The starting design is an antibody Fv, a heavy chain (HC) paired with a light chain (LC), set against a helix-turn-helix domain-containing protein from Aurantimonadaceae, or possibly one domain of it.

Target: MTEAEAVSLKEAARRVRLSVDTIRRLNAKHGIGRQMGPRSPIEVSMPAVVMLRHGDLEALELLRLGRRQEPAVRRYLELAGSVQG

Starting design: VH: EVQLQESGPSLVKPSQTLSLTCSVTGDSITKILRSWIRKFPGNKLEYMGYINSRGSADYHPSLKSRISITRDTSKNQYYLQLNSVTTEDTATYYCARGLGDYWGQGTSVTVSS VL: DIVLTQSPATLSVTPGDSVSLSCRASQSVSNNLHWYQQKSHESPRLLIKYATNRESGIPSRFSGSGSGTDFTLSINSVETEDFGMYFCQQISNFPITFGGGTKLEIK

Predicted complex (target, then binder):
């Protein structure tokens, strides 16, 4: 997860039009977030959130493995950039 | 119910090709990537590689010159071929869903003269 | 390759004891660490995903903690069915690697 891809739970929820609780549950189930320190706020990968919204679990695993040049992964990197509003 | 079952020979001679099949029921092999993992004597696990939903494979760098992972979507099966085996390839071989969410039963393969 | 070092290699306990198993990564893996159990003559079973997330059907006596390089699997009040091997796995970098395992055995 690059710094440009990391967003707050609230911002991810806003961009994909889901509740913050839904984003929290996605993170709990799929581990799409990070916490920079024990008391820091949770950030999530915006591409991972978009992948999960589309139900693309394989793209998520490829992203996790660093296979960012795969066409399926690049597609979501672009989609996550375009939903920044 | 999802089931993964490995099959193939239990004994292979050095320099031959090890060929294993993973038969999958209750789930399509084209929905998520599928893995091969092996466990050596002494409980050491090695991730060998995967085939993704589109049929493309990627492999552990140390095996890349002699491994092939393929599939037959009409049979819902995927395959491991490991060329030029040595006694160091003696292990229990597992197929797995995803990167390890669910593992097959495992099949013991001995490489010996 | 990312090396995962598990300690101790063997942990001998009596049912009812609480234990902690360590997994240390040679570089940060963030939360990309899974824990598996493998009992004798069985396949590995996923226990904990992403350092802390217990898989469905796993008893609540299992919990995971840590991030970055230091991870712990805790078992509160070990039961007789818990004896066996425990492995950590990192999925942060290819190639995917496993720790050497901790054997949990009856004292």

Numbering runs sequentially along each chain, and binder residues carry an HC or LC label. Every structure and binding outcome here is computed, not measured.

The Fv sits across a target helix bearing Glu58, Glu61, Leu62, Arg64 and Leu65. HC Leu33 and HC Ser53 hydrogen-bond to target Glu58, while HC Tyr50, HC Leu99 and LC Ile96 cover the two target leucines. LC Asn32 and LC Tyr50 hold target Arg64, and HC Asp58 forms a salt bridge with target Arg67 in the adjoining loop. Each trial alters the parent, the best design so far.

## Trial 1: HC 33 and LC 50

The model's output for HC Leu33→Arg with LC Tyr50→Glu is severely impaired binding. In the parent, the CDR-H1 leucine rests on target Leu62. The CDR-L2 tyrosine lies against target His30, Gly31 and Arg64, hydrogen-bonding to that arginine and the histidine's backbone. The variant has no reliable pose. Putting charges in place of two packing side chains is probably costly, though their shares can't be separated.

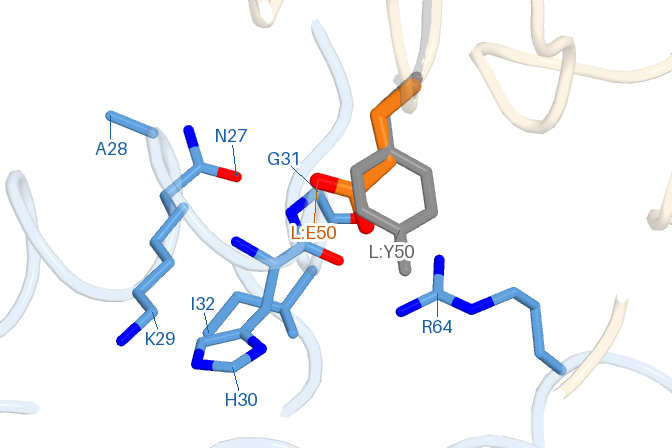
LC Tyr50→Glu overlaid on the parent's pose near target His30, Gly31 and Arg64, with the old side chain gray, the new one orange and target residues blue. Only one of the repeated predictions is pictured each time, with dashes for its possible hydrogen bonds; a bond that most other predictions lack is treated as absent in the text.

## Trial 2: HC 52

For HC Asn52→Ile, predicted binding improves on the parent. The asparagine, in CDR-H2, only grazes target Glu58 and Glu70. Isoleucine packs against target Glu58 and Leu62, and nearby HC Arg54 gains a salt bridge to target Glu70. A branched hydrocarbon seems a better partner for the leucine and the glutamate's carbon stem than a polar amide. This variant becomes the parent.

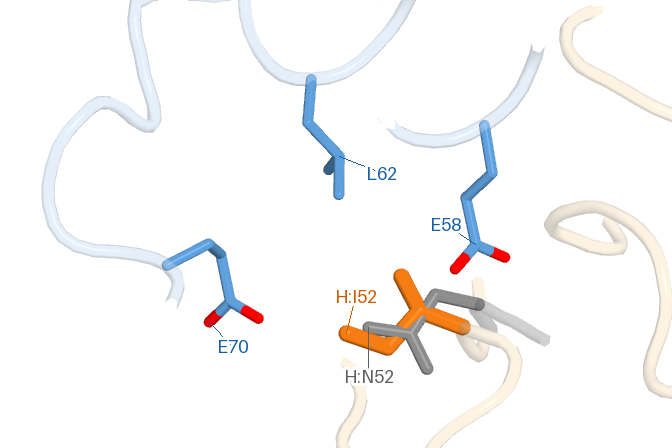
HC Asn52→Ile with target Glu58, Leu62 and Glu70.

## Trial 3: HC 50 and LC 31

With HC Tyr50→Glu and LC Asn31→Ser in place, modelled binding is far weaker than the parent's. The CDR-H2 tyrosine had covered target Leu62 and Leu65 and hydrogen-bonded to target Arg67; the CDR-L1 asparagine had bonded to the backbone of target Gly31. No dependable pose emerges. A carboxylate beside two leucines is a plausible culprit, but the serine may contribute.

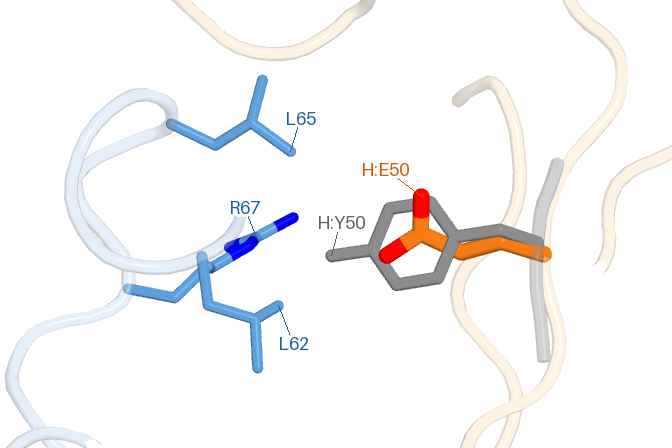
HC Tyr50→Glu overlaid on the parent's pose, with target Leu62, Leu65 and Arg67.

## Trial 4: HC 50

The interaction predicted for HC Tyr50→Pro loses a great deal of strength. Proline still touches target Leu65 but gives up target Leu62 and the bond to target Arg67. HC Leu99 and LC Ile96 also lose hold of target Leu65, and new contacts from HC Leu33, Ser53 and Ser56 don't compensate. The site appears to need tyrosine's reach, and proline may distort the backbone too.

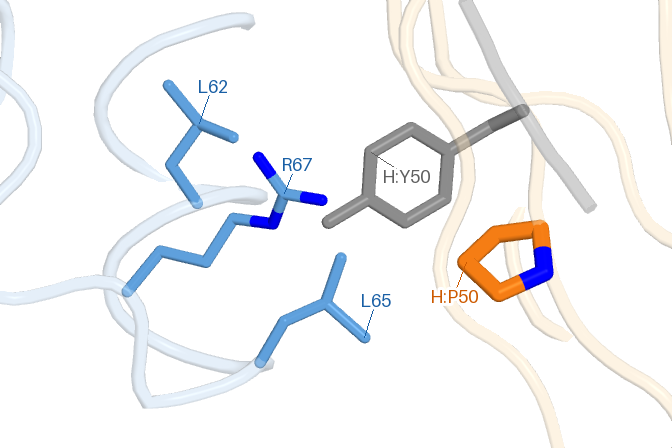
HC Tyr50→Pro with target Leu62, Leu65 and Arg67.

## Trial 5: HC 56

Our model suggests that HC Ser56→Thr leaves recognition of the target about the same. Either side chain at this CDR-H2 position just brushes target Glu70. HC Ile52 and HC Arg54 pick up packing on that glutamate, but the extra methyl group itself seems to have little to do. The parent stays.

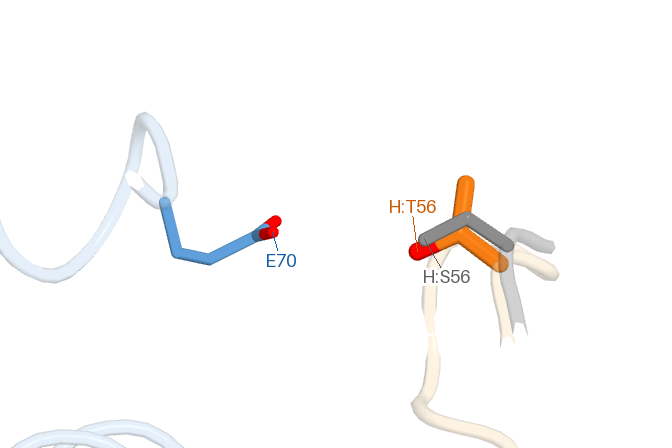
HC Ser56→Thr with target Glu70.

## Trial 6: HC 33

HC Leu33→Phe appears inconsequential for predicted binding. The backbone hydrogen bond to target Glu58 survives, and the ring adds packing on target Glu58 and Glu61. HC Ile52 reaches target Glu70, but HC Leu99 loses target Leu65. Gains and losses may cancel, and leucine is kept.

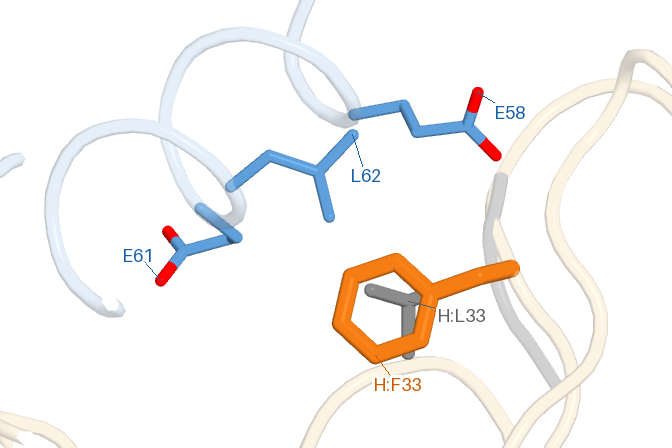
HC Leu33→Phe with target Glu58, Glu61 and Leu62.

## Trial 7: HC 58 and LC 91

For HC Asp58→Asn with LC Ile91→Arg, the model returns essentially unaltered binding. In CDR-H2, the salt bridge to target Arg67 becomes a hydrogen bond. In CDR-L3, arginine replaces a loosely touching isoleucine and forms a salt bridge with target Glu61, though that glutamate now lies near the like charge of HC Asp101. One ion pair may simply be traded for another. Neither change is kept.

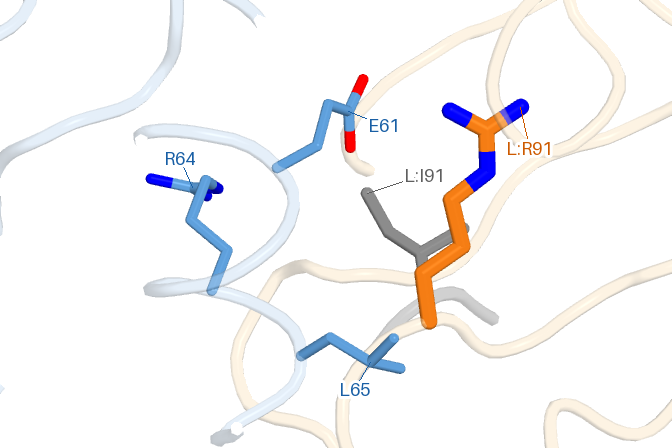
LC Ile91→Arg with target Glu61, Arg64 and Leu65.

## Trial 8: HC 58

With HC Asp58→Gly, predicted binding deteriorates. The salt bridge to target Arg67 disappears, and glycine makes no steady contact in its place. Together with the previous trial, this suggests that the arginine benefits from a polar partner here, whether or not a full charge is needed.

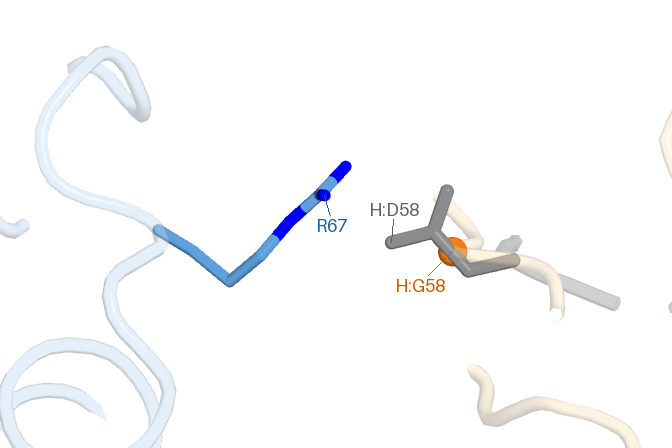
HC Asp58→Gly with target Arg67.

## Trial 9: HC 52

With HC Ile52→Tyr in place, computed binding is much weaker than the parent's. Isoleucine had fitted against target Glu58 and Leu62, whereas the tyrosine variant yields no trustworthy pose. The likely reading is that this space rewards a compact hydrophobic group and can't accommodate a long ring.

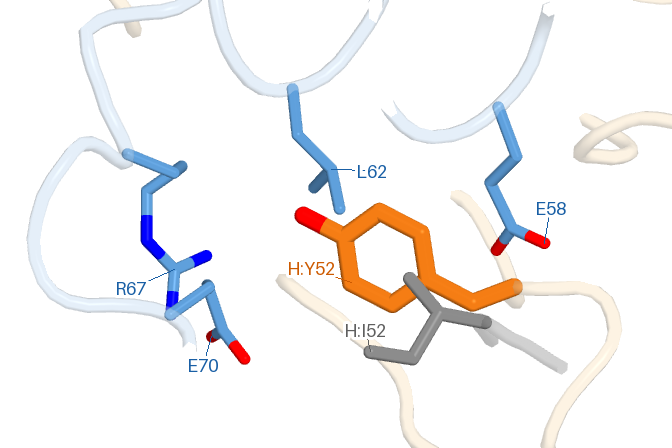
HC Ile52→Tyr with target Glu58, Leu62, Arg67 and Glu70.

## Trial 10: HC 52 and HC 58

The variant carrying HC Ile52→Met and HC Asp58→Pro loses much of the parent's predicted strength. It replaces both the branched side chain on target Leu62 and the partner of target Arg67, and the model can't place it with confidence. Methionine is more flexible, while proline is uncharged and constrains the backbone. Either could be responsible.

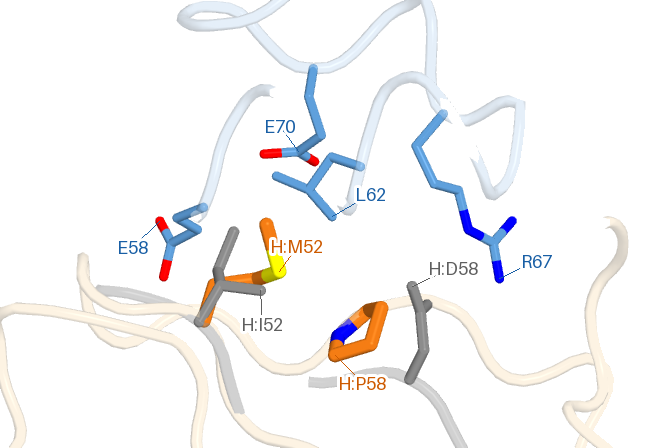
HC Ile52→Met and HC Asp58→Pro overlaid on the parent's pose, with target Glu58, Leu62, Arg67 and Glu70.

## Trial 11: HC 99 and LC 96

Our model suggests that HC Leu99→Tyr with LC Ile96→Val enhances recognition of the target. The CDR-H3 tyrosine keeps leucine's packing on target Glu61 and Leu65 and adds a hydrogen bond to the glutamate's backbone. The smaller valine in CDR-L3 still touches target Leu65. Elsewhere, HC Ile52 gains packing on target Glu70, and LC Ile91 on target Arg64.

The new hydrogen bond is an appealing explanation, but valine may also make room for the ring, so the credit belongs to the pair. Both changes carry forward.

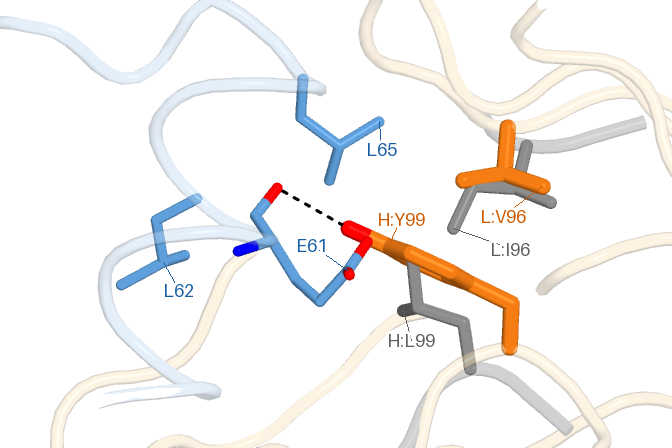
HC Leu99→Tyr and LC Ile96→Val with target Glu61, Leu62 and Leu65.

## Trial 12: HC 54 and HC 99

HC Arg54→Glu with HC Tyr99→Asn appears detrimental to modelled binding. The CDR-H2 arginine had packed on target Glu70 and Pro71 and formed a salt bridge with the former; glutamate hardly reaches target Ala72. Asparagine keeps only a faint touch on target Glu61. The pose shifts, and although HC Tyr50 gains a bond to target Arg67, LC Asn32 and LC Tyr50 each lose a contact with target Arg64. Charge reversal and lost bulk could both matter.

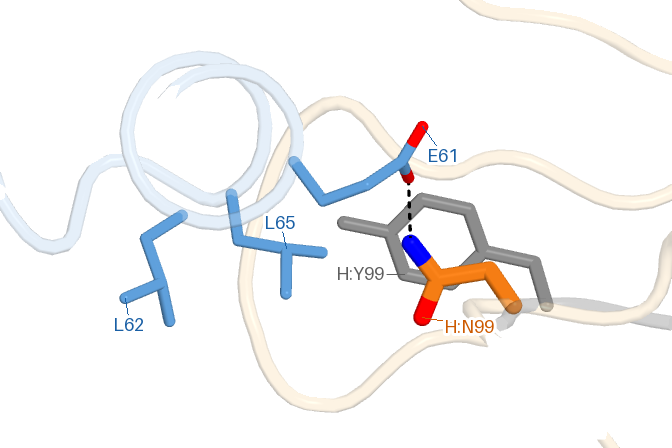
HC Tyr99→Asn with target Glu61, Leu62 and Leu65.

## Trial 13: LC 53 and LC 94

The model reports impaired binding for LC Asn53→His with LC Phe94→Tyr. Histidine, in CDR-L2, loses asparagine's hydrogen bond to the backbone of target Ala28. Tyrosine, in CDR-L3, keeps phenylalanine's packing on target Arg67 and adds target Leu65, while LC Ile91 slips off target Arg64. The lost contacts may outweigh the new one, though neither change is tested alone.

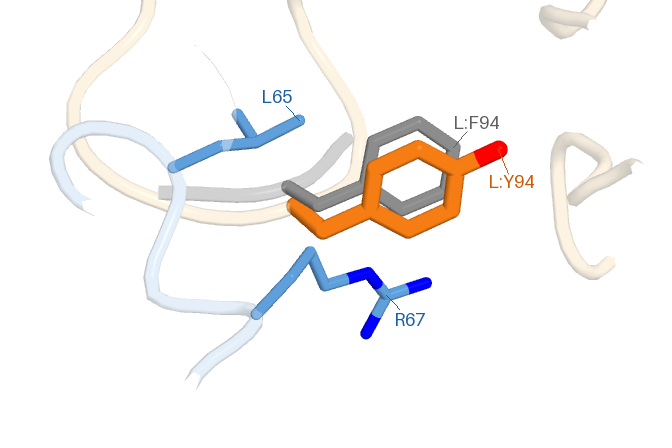
LC Phe94→Tyr with target Leu65 and Arg67.

## Trial 14: HC 99 and LC 91

For HC Tyr99→Leu with LC Ile91→Asp, predicted binding falls below the parent's. Leucine still packs on target Glu61 and Leu65 but can't make the hydrogen bond. Aspartate gives up isoleucine's packing on target Arg64 without forming a salt bridge, and LC Val96 loses target Leu65. This fits a useful role for the tyrosine, although an acid near target Glu61 could also hurt.

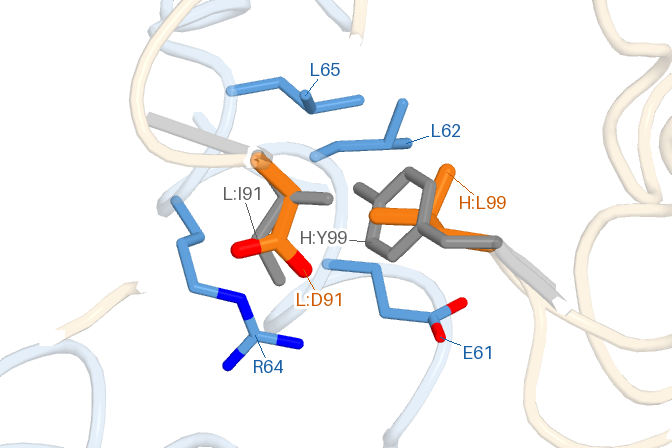
HC Tyr99→Leu and LC Ile91→Asp with target Glu61, Leu62, Arg64 and Leu65.

## Trial 15: HC 31

With HC Lys31→Ser in place, computed binding is stronger than the parent's. Both lysine and serine at this CDR-H1 position only skim target Glu58, so the contacts don't explain the gain. The change is kept.

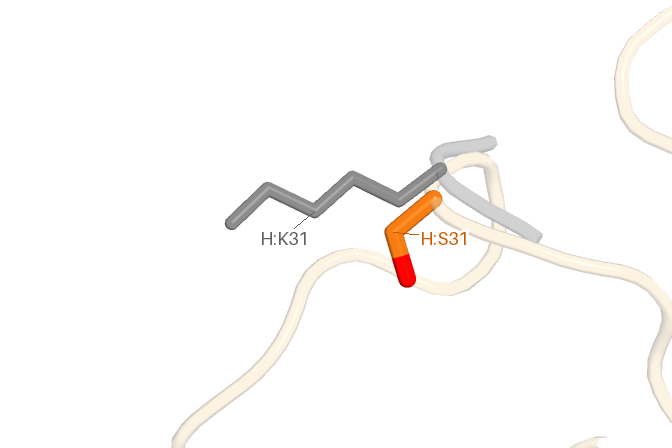
HC Lys31→Ser, with no target residue close enough to draw.

## What the predictions favor

The best design carries HC Lys31→Ser, HC Asn52→Ile, HC Leu99→Tyr and LC Ile96→Val. Its modelled interface is confident, and it is predicted to bind far better than the start.

Final design: VH: EVQLQESGPSLVKPSQTLSLTCSVTGDSITSILRSWIRKFPGNKLEYMGYIISRGSADYHPSLKSRISITRDTSKNQYYLQLNSVTTEDTATYYCARGYGDYWGQGTSVTVSS VL: DIVLTQSPATLSVTPGDSVSLSCRASQSVSNNLHWYQQKSHESPRLLIKYATNRESGIPSRFSGSGSGTDFTLSINSVETEDFGMYFCQQISNFPVTFGGGTKLEIK

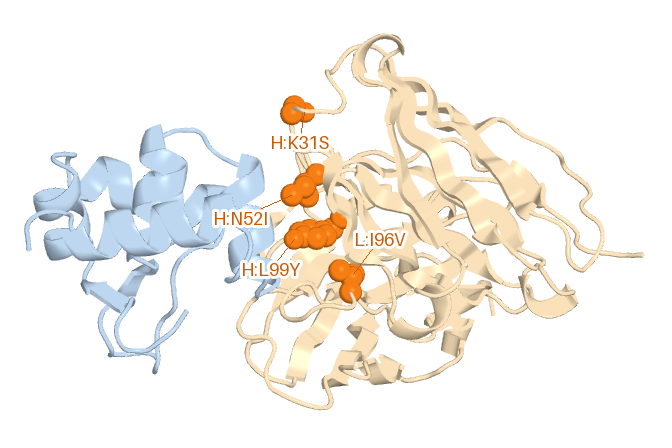
The final complex, with the target pale blue, the binder pale orange and side chains that differ from the start as orange spheres.

At the center, the predictions favor hydrophobic cover for target Leu62 and Leu65: tyrosine at HC 50, compact isoleucine at HC 52, and tyrosine at HC 99 paired with valine at LC 96.

Around that core, they favor matched polar partners. HC Asp58 meets target Arg67, HC Arg54 meets target Glu70, and HC Ser53 and the HC 33 backbone bond to target Glu58. LC Tyr50 and LC Asn32 hold target Arg64, while LC Asn53 reaches the backbone of target Ala28. Serine is preferred to lysine at HC 31, and there is some latitude at HC 33 and HC 56.

The clearest things to avoid are proline at HC 50, tyrosine at HC 52 and glycine at HC 58. Replacing packing side chains with acids also looks unfavorable in the models, though that evidence comes only from paired changes.